The binder covers a stretch of loops, strands and helices on an RCK N-terminal domain-containing protein from Eubacteriales, a surface where aromatic side chains lie among charged groups and exposed backbone. It is a 94-residue minibinder that makes contact through two helices and the long loop between them. Every structure and binding outcome here comes from a prediction model, and none has been measured.

Target: MVVIFTGSNEIDKILEAEIKGSMVVSYADFIVEDDKFKNQTVILAGSAIEKDFRKYLYLLRSKNIRVILLLNNEKDENTKIALENGIYDLIFGNFYPSQIKDILDNPKTFADISKIYRKLFNIQIKKKIRKDFNNGKK

Starting binder: SEIKERFEELQKQSEEFLEYVRKGGPIKKSPSAAALLGKLANVANIKKDAEYIKAQSIQGLEFLKSKLKSEPKTEENKEIFSQIEILLKKFRAL

Backbone model:
């Protein structure tokens, strides 16, 4: 089952019409508190969660809910939070409903988002002895 | 209690929405944004619309009402349940 939760009734209805067998939810607590959503998929706009996005995302993942996440851009604070929770199905900025259908059928992998991950977490790929880097990081 | 805090949040939202409608605020939008945006949508422009706020308020109130059915029937819980019923009746009258 695919759950749709964007915080816009208009966008929710568009996605519901495009995705067969999907369901719109308008109250966030339903998704994390009702057992029928365990192991299911949610299409979520980050902006739809007004309080404690980090906690909400953790609750979704703790119930093995796959998250397809709509975000403003790669530098969004919520992008880093999503990556920390192993959420790789990210859509940034402009989107077509067909992109979401494609992601539903073809989940993103870490490889697909690894460049974004590297930039956000400032990861050095070819490290040598860690001692040489300690003075720049506290 | 936790249910009381969640109710107070929904109550505030519901009363603000009902006031918005009382002042002539529109609820419905044009048909199918997909037809209008038929090619492209932008996440940065996704905003809570009046239809969504109504749906969220109703679903939240119904959810809390359902949870209260399995809770002890204290005076506080009876009052919350009664207030939920009043709000839901106001939404049905829209």
């Amino acid at each position: 089952m695919v759950v749709i939760f964007t915080g816009s009734n208009e966008i929710d209805k568009i996605l519901e019409a495009e995705i067969k067998g999907s369901m719109v939810v308008s109250y966030a607590d339903f998704i994390v508190e009702d057992d029928k959503f365990k192991n299911q998929t949610v299409i979520l706009a980050g902006s739809a969660i007004e309080k404690d996005f980090r906690k909400y995302l953790y609750l979704l993942r703790s119930k093995n809910i796959r998250v397809i996440l709509l975000l403003n851009n790669e530098k969004d604070e919520n992008t880093k939070i999503a990556l920390e929770n192993g959420i790789y199905d990210l859509i940034f900025g402009n989107f077509y409903p067909s992109q979401i259908k494609d992601i539903l059928d073809n989940p993103k992998t870490f490889a697909d988002i690894s460049k974004i991950y590297r930039k956000l977490f400032n990861i050095q790929i070819k490290k040598k002895i860690r001692k040489d880097f300690n003075n720049g990081k506290k | 209690s936790e249910i009381k805090e969640r109710f107070e949040e929904l109550q505030k939202q519901s009363e603000e929405f009902l006031e918005y409608v009382r002042k002539g605020g529109p609820i419905k939008k044009s048909p199918s944004a997909a037809a209008l945006l038929g090619k492209l949508a932008n996440v940065a422009n996704i905003k809570k619309d009046a239809e969504y706020i109504k749906a969220q308020s109703i679903q939240g109130l119904e959810f809390l009402k359902s949870k209260l059915k399995s809770e002890p029937k204290t005076e506080e819980n009876k009052e919350i349940f009664s207030q939920i019923e009043i709000l839901l009746k106001k939404f049905r009258a829209l």

Changes always refer to the binder, and each variant is compared with the current lead, initially the starting design.

Q: Loop residue K47 only grazes target G7 and S8, while Q59 in the second helix hydrogen-bonds to the backbone of target S26 and Y27. Can K47T with Q59E be regarded as beneficial?

A: No, it is predicted to be strongly detrimental. The model cannot place this variant with confidence, so we have no contacts to tell us which change is responsible.

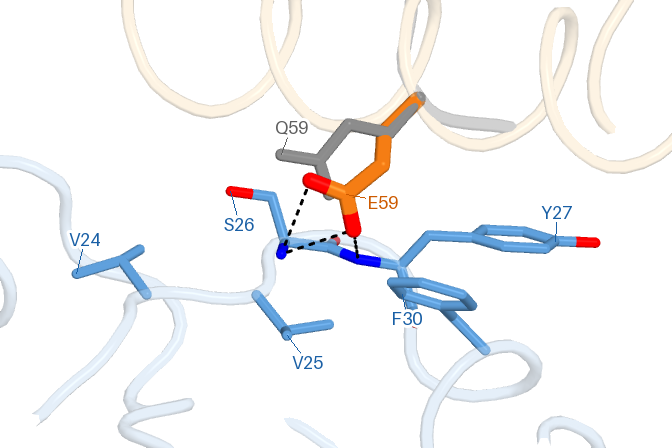
Q59E near target S26 and Y27, with the old side chain gray, the new one orange and target residues blue. The close-ups each come from a single predicted structure, whose polar contacts are dashed; the description keeps to bonds found in a majority of the models.

Q: In the second helix, Q56 hydrogen-bonds to the target S26 backbone, and F63 rests against target Y27, F30 and E33. Can we order Q56A with F63R without worrying about losing binding?

A: No, predicted binding drops sharply, and no reliable pose emerges. Alanine cannot make that side-chain bond, and arginine may be a poor substitute beside two aromatic rings.

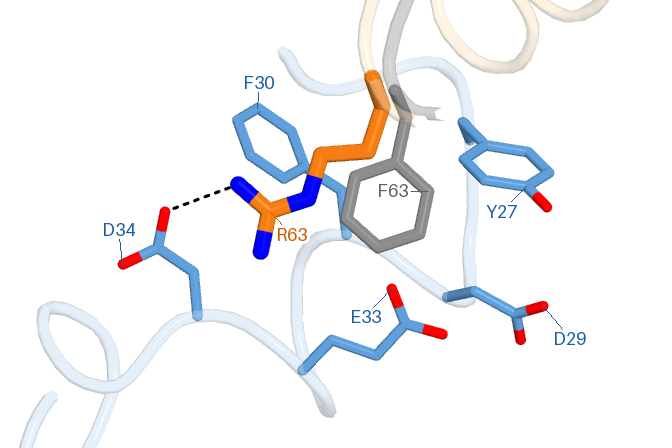
F63R near target Y27, F30 and E33.

Q: Loop residue L40 lies against target N94, F95 and Y96, and Q59 bonds to the target backbone. How should we rate L40M with Q59L: helps, hurts or neutral?

A: It hurts badly in the prediction, leaving the placement uncertain. Leucine has no polar tip to replace the bonds of Q59, which is one possible cause.

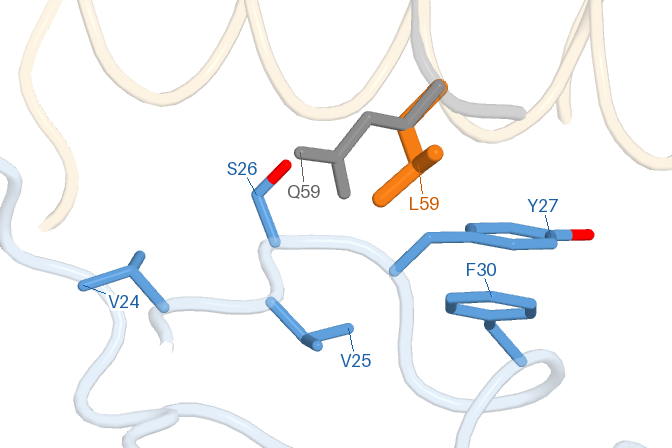
Q59L near target S26 and Y27.

Q: Loop residue A44 makes a backbone hydrogen bond to target N72, and Q56 contacts target S26 and Y27. If A44S and Q56V were the only differences, would binding remain the same?

A: No, it is expected to fall steeply, with no trustworthy pose. Valine, like alanine, removes the Q56 amide, so that group may matter, though neither substitution comes alone.

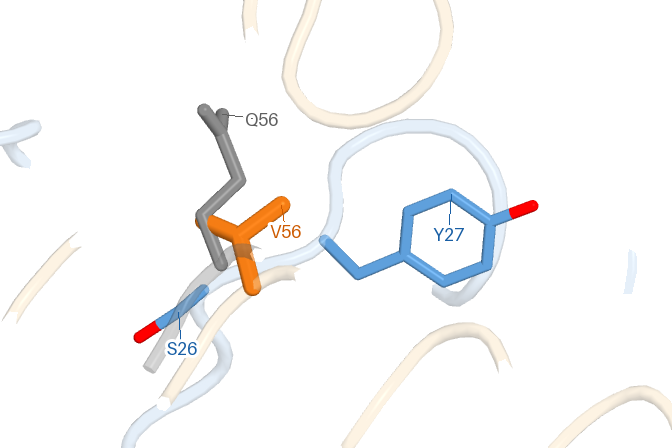
Q56V near target S26 and Y27.

Q: L40 covers target N94 through Y96, and Q59 bonds to target S26 and Y27. Does the pair L40E and Q59E benefit engagement?

A: Yes, predicted binding improves, and this becomes the current lead. E40 keeps target N94 and Y96 but leaves F95, while E59 keeps both backbone bonds and adds target V25. Binder E51 loses its bond to target N9. These contacts do not clearly explain the gain, but the earlier failure with Q59E now seems to depend on its company.

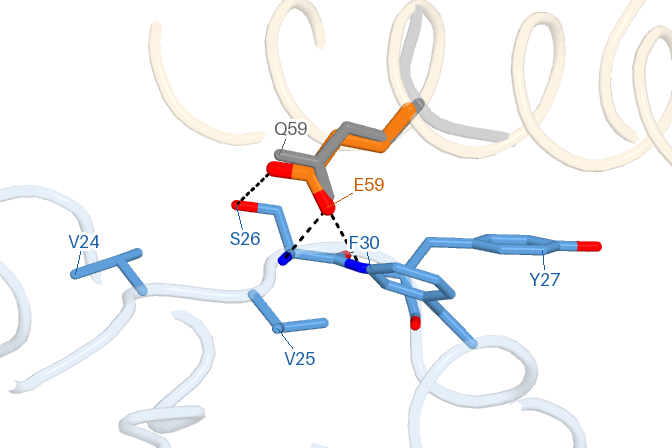
Q59E near target V25, S26 and Y27.

Q: Loop residue K39 leans on target I14. Y52, in the second helix, sits against target F5, G7 and S26 and bonds to the S26 backbone. Is K39M with Y52N safe to order?

A: No, binding likely drops a long way, and the model finds no dependable pose. Asparagine is probably too small to cover the surface under the ring.

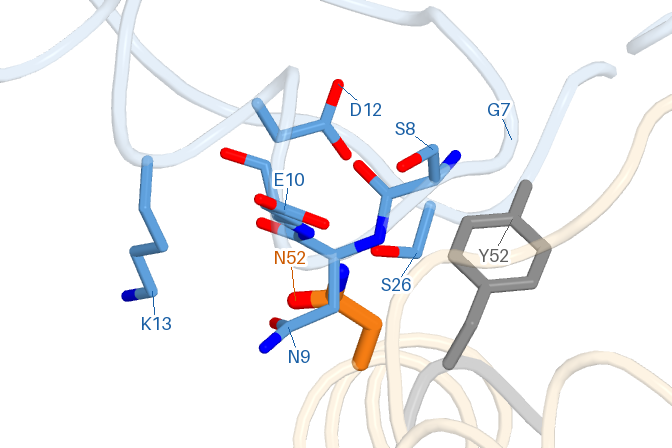
Y52N laid onto the lead's pose, near target G7, S8 and S26.

Q: The backbone of loop residue G38 bonds to target E18, and E59 bonds to target S26 and Y27. Does G38S with E59Q help, hurt or do neither?

A: It hurts, by prediction. Q59 retains its backbone bonds, but S38 has no lasting target contact, and binder I46 leaves target I11. Glycine may permit a loop shape that serine disfavors.

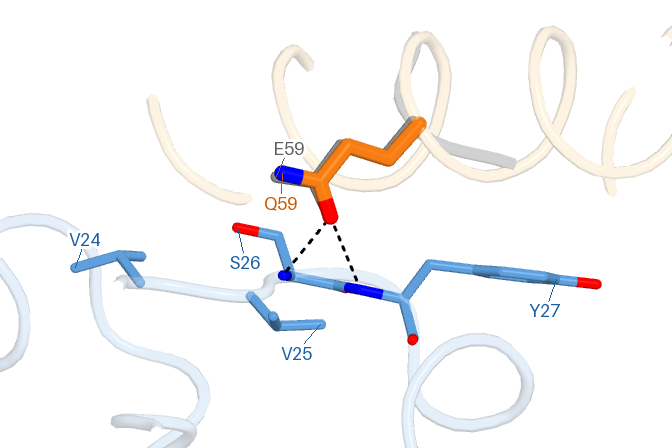
E59Q near target V25, S26 and Y27.

Q: Q56 bonds to target S26, and G60, one helical turn along, just brushes target Y27. Would binding stay the same with Q56F and G60Y?

A: No, it is computed to decrease greatly, with no confident placement. The Q56 amide is gone again, and two new rings may crowd the helix against the target.

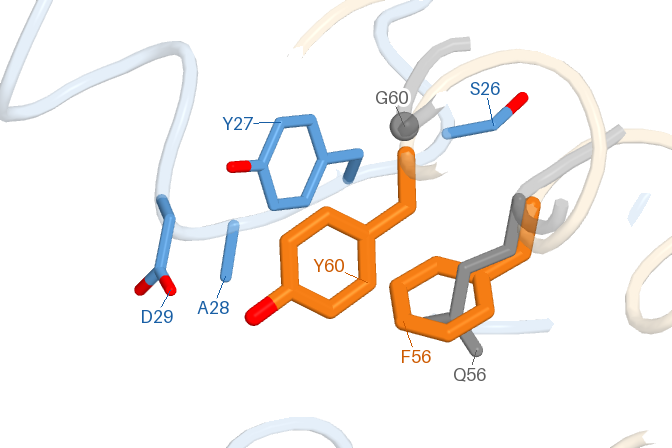
Q56F and G60Y near target S26 and Y27.

Q: In the loop, L37 touches target A17 and E18, and I46 touches target S8 and I11. Can we count L37R with I46W as beneficial?

A: No, the prediction is detrimental. R37 hardly reaches the target. W46 bonds to the backbone of target T6 and G7 but leaves I11, and binder V43 loses its backbone bond with target G93. The large indole may gain its contacts by displacing the loop.

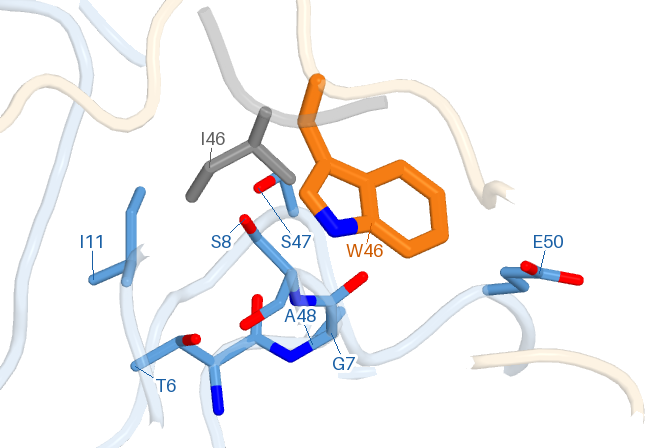
I46W near target T6, G7 and I11.

Q: E40 contacts target N94 and Y96, and Y52 fills the space by target F5, G7 and S26. Can we order E40L with Y52W and expect to keep binding?

A: No, modelled binding falls sharply, and the pose is unresolved. Leucine at 40 is compatible with a pose in the starting design, so suspicion falls on tryptophan, which may be too bulky.

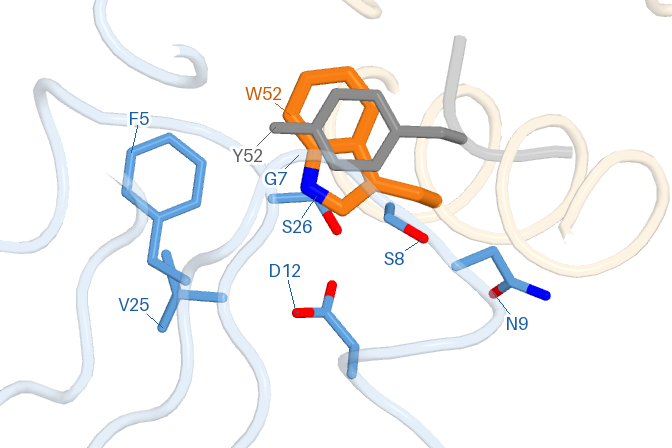
Y52W laid onto the lead's pose, near target F5, G7 and S26.

Q: I46 rests on target S8 and I11, and G60 scarcely meets target Y27. What is the rating for I46E with G60I?

A: It hurts heavily in the model. E46 keeps the same neighbors and I60 now presses on target Y27, but binder L10 loses that ring and binder V43 loses target L71 and N72. A charge beside nonpolar target I11 may be costly, and the bulk at 60 may shift the helices.

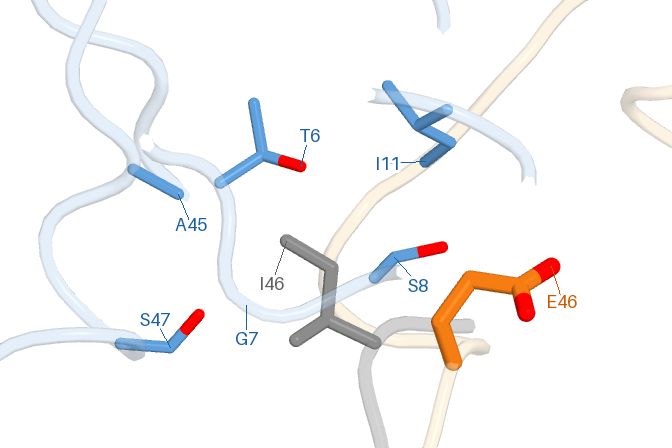
I46E near target S8 and I11.

Q: I46 touches target S8 and I11, and nearby D49 touches target N9. With only I46F and D49Y changed, would binding be unaltered?

A: No, a large decrease is predicted, without a credible pose. Aspartate suits the start of a helix, where target N9 sits, and two added rings may not fit here.

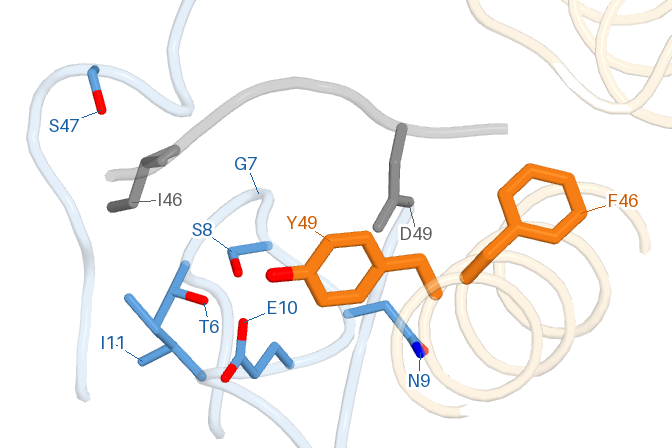
I46F and D49Y laid onto the lead's pose, near target S8, N9 and I11.

Q: E40 lies against target N94 and Y96, and loop residue N42 hydrogen-bonds to that same N94. Is E40S with N42Y beneficial?

A: No, it is strongly detrimental in the prediction. S40 makes little contact, while Y42 moves onto target I11, I14, F95 and P97. It takes over the backbone bond to target F95 from binder A41, and binder V43 loses target L70 and L71. The loop appears to slip out of register.

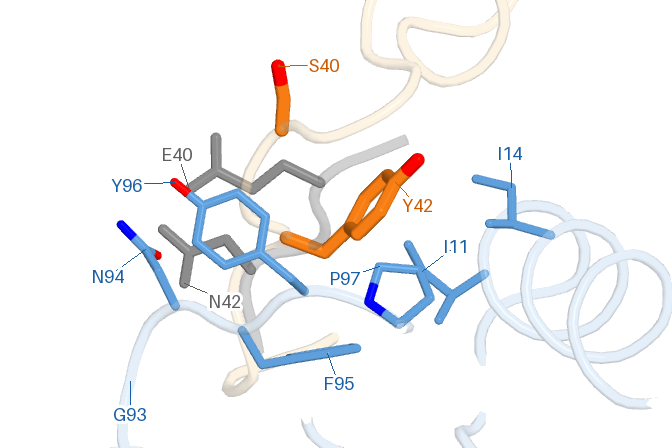
E40S and N42Y near target I14, N94, F95 and P97.

Q: L10 in the first helix packs against target Y27, and A44 now only skims target N72. Could we order L10Y with A44K without concern?

A: No, binding likely drops substantially. Y10 still meets target Y27 and K44 lies against target N72, but binder Q56 loses Y27 and binder K48 loses its packing on target E50. The larger side chains may push their neighbors away.

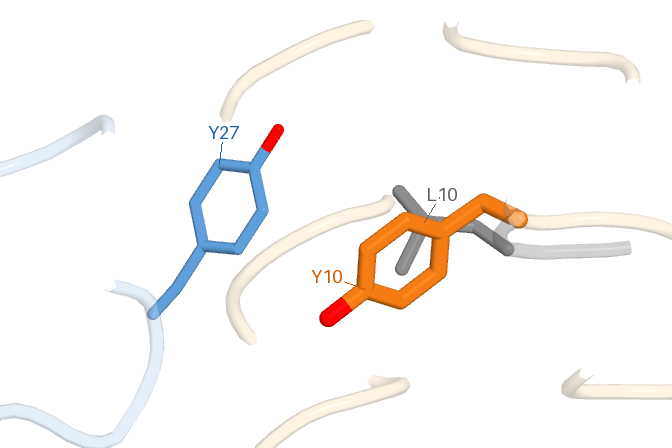
L10Y beside target Y27.

Q: Loop residue A41 touches target I11 and F95, sharing a backbone bond with F95. Y52 contacts target F5 and G7 and bonds to target S26. How do A41L and Y52F rate together?

A: They help, by prediction, and this variant becomes the current lead. L41 keeps the backbone bond and spans target I14, F95 and P97, a nonpolar patch well suited to leucine. F52 gives up the hydrogen bond but adds target S8 and N9, and binder K48 gains a backbone bond with target G7. Closer nonpolar packing is plausible, though we cannot divide the credit.

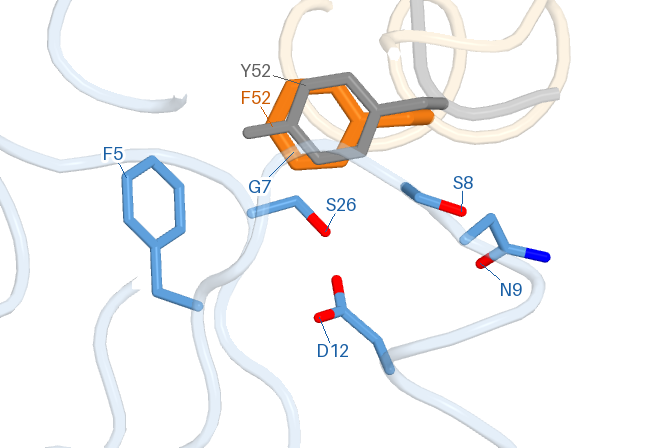
Y52F near target F5, G7, S8, N9 and S26.

Q: R6 in the first helix forms salt bridges with target D29 and E33, and E59 bonds to the target backbone. If R6Q and E59Q were the only differences, would binding remain the same?

A: Yes, it is predicted to stay about level, and the current lead stands. Q6 hydrogen-bonds to both acids, and Q59 keeps its backbone bonds. Polar contact may suffice at these positions, which points toward G38S as the cause of the earlier loss with E59Q.

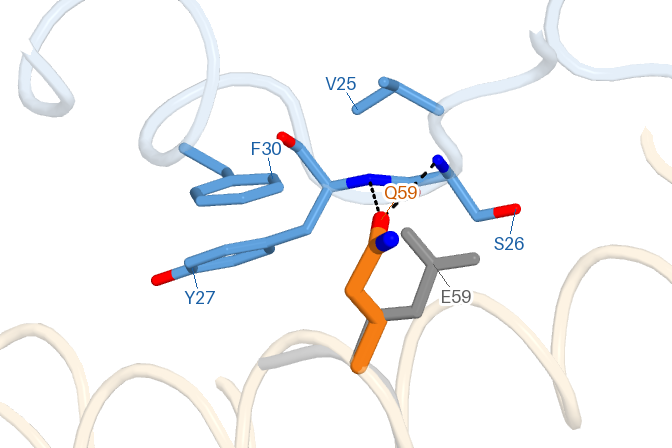
E59Q near target S26, Y27 and F30.

Q: L37 rests on target E18, and I46 on target T6 and I11. Would L37S with I46F benefit engagement?

A: No, it is predicted to be detrimental. S37 bonds to target E18 and F46 adds target A45, but binder V43, A44 and K48 lose their backbone bonds to target G93, N72 and G7. As with tryptophan, a ring at 46 may unseat the loop.

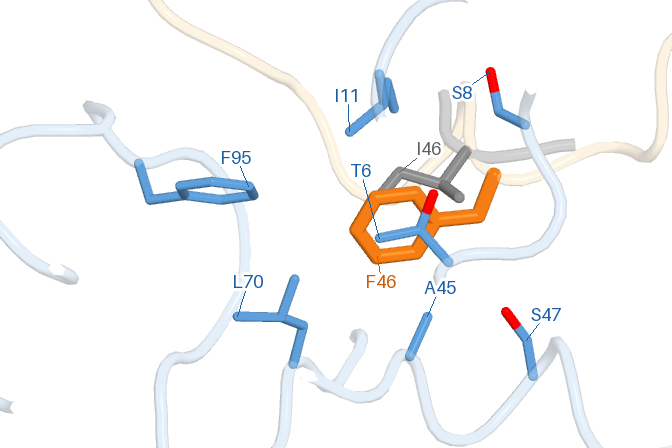
I46F near target T6, I11 and A45.

Q: I46 packs against target T6 and I11, and F63 against target Y27, F30 and E33. Can we safely order I46N with F63Y?

A: No, expected binding drops steeply, and the model settles on no pose. Asparagine may suit target I11 as poorly as glutamate seems to, though the added hydroxyl at 63 could also contribute.

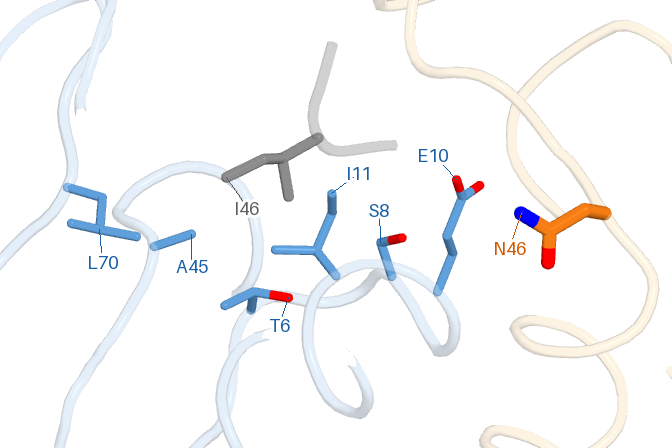
I46N laid onto the lead's pose, near target T6 and I11.

Q: L37 contacts target E18, and A55 in the second helix lightly touches target S26. Is L37K with A55K helpful, harmful or neutral?

A: Neutral, as modelled, so the current lead stays. K37 only grazes target E18. K55 bonds to target N9 but approaches the like charge of target K13, and those effects may cancel.

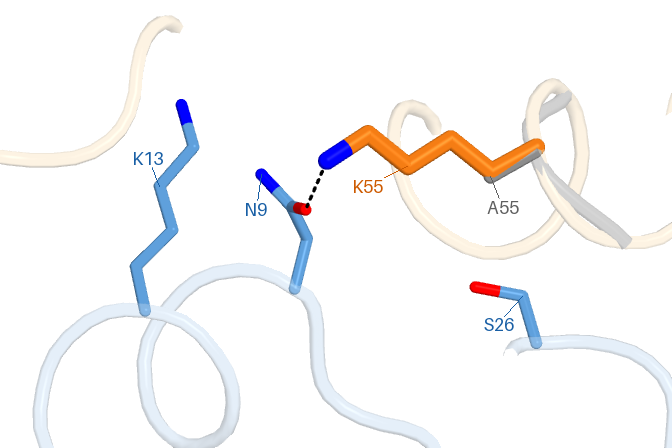
A55K near target N9, K13 and S26.

The best design overall carries L40E, A41L, Y52F and Q59E. It is predicted to bind far better than the starting design, with a confidently modelled interface.

Final binder: SEIKERFEELQKQSEEFLEYVRKGGPIKKSPSAAALLGKELNVANIKKDAEFIKAQSIEGLEFLKSKLKSEPKTEENKEIFSQIEILLKKFRAL

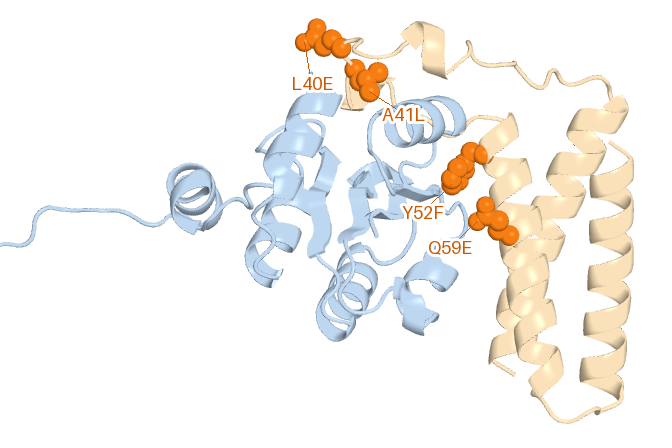
The final complex, with the target pale blue, the binder pale orange and side chains that differ from the start as orange spheres.

What does this target want from a binder? The predictions favor a loop that keeps its backbone bonds to target E18, F95, G93, N72 and G7. Along it, they favor glycine at 38, glutamate at 40, leucine at 41 on the nonpolar patch, asparagine at 42 beside target N94, valine at 43 against target L70 and L71, isoleucine at 46 against target I11, and aspartate at 49 by target S8 and N9.

On the helices, they favor phenylalanine at 52, glutamine at 56, and glutamate or glutamine at 59 for the backbone of target S26 and Y27. Leucine at 10 and phenylalanine at 63 pack against target Y27, and arginine or glutamine at 6 serves the target's acidic D29 and E33.

Since every change comes paired, the cautions are inferences: avoid rings or polar groups at 46, a much smaller or larger residue at 52, loss of the amide at 56, and bulk at 60. Above all, the predictions disfavor new side-chain contacts that come at the cost of the loop's backbone bonds.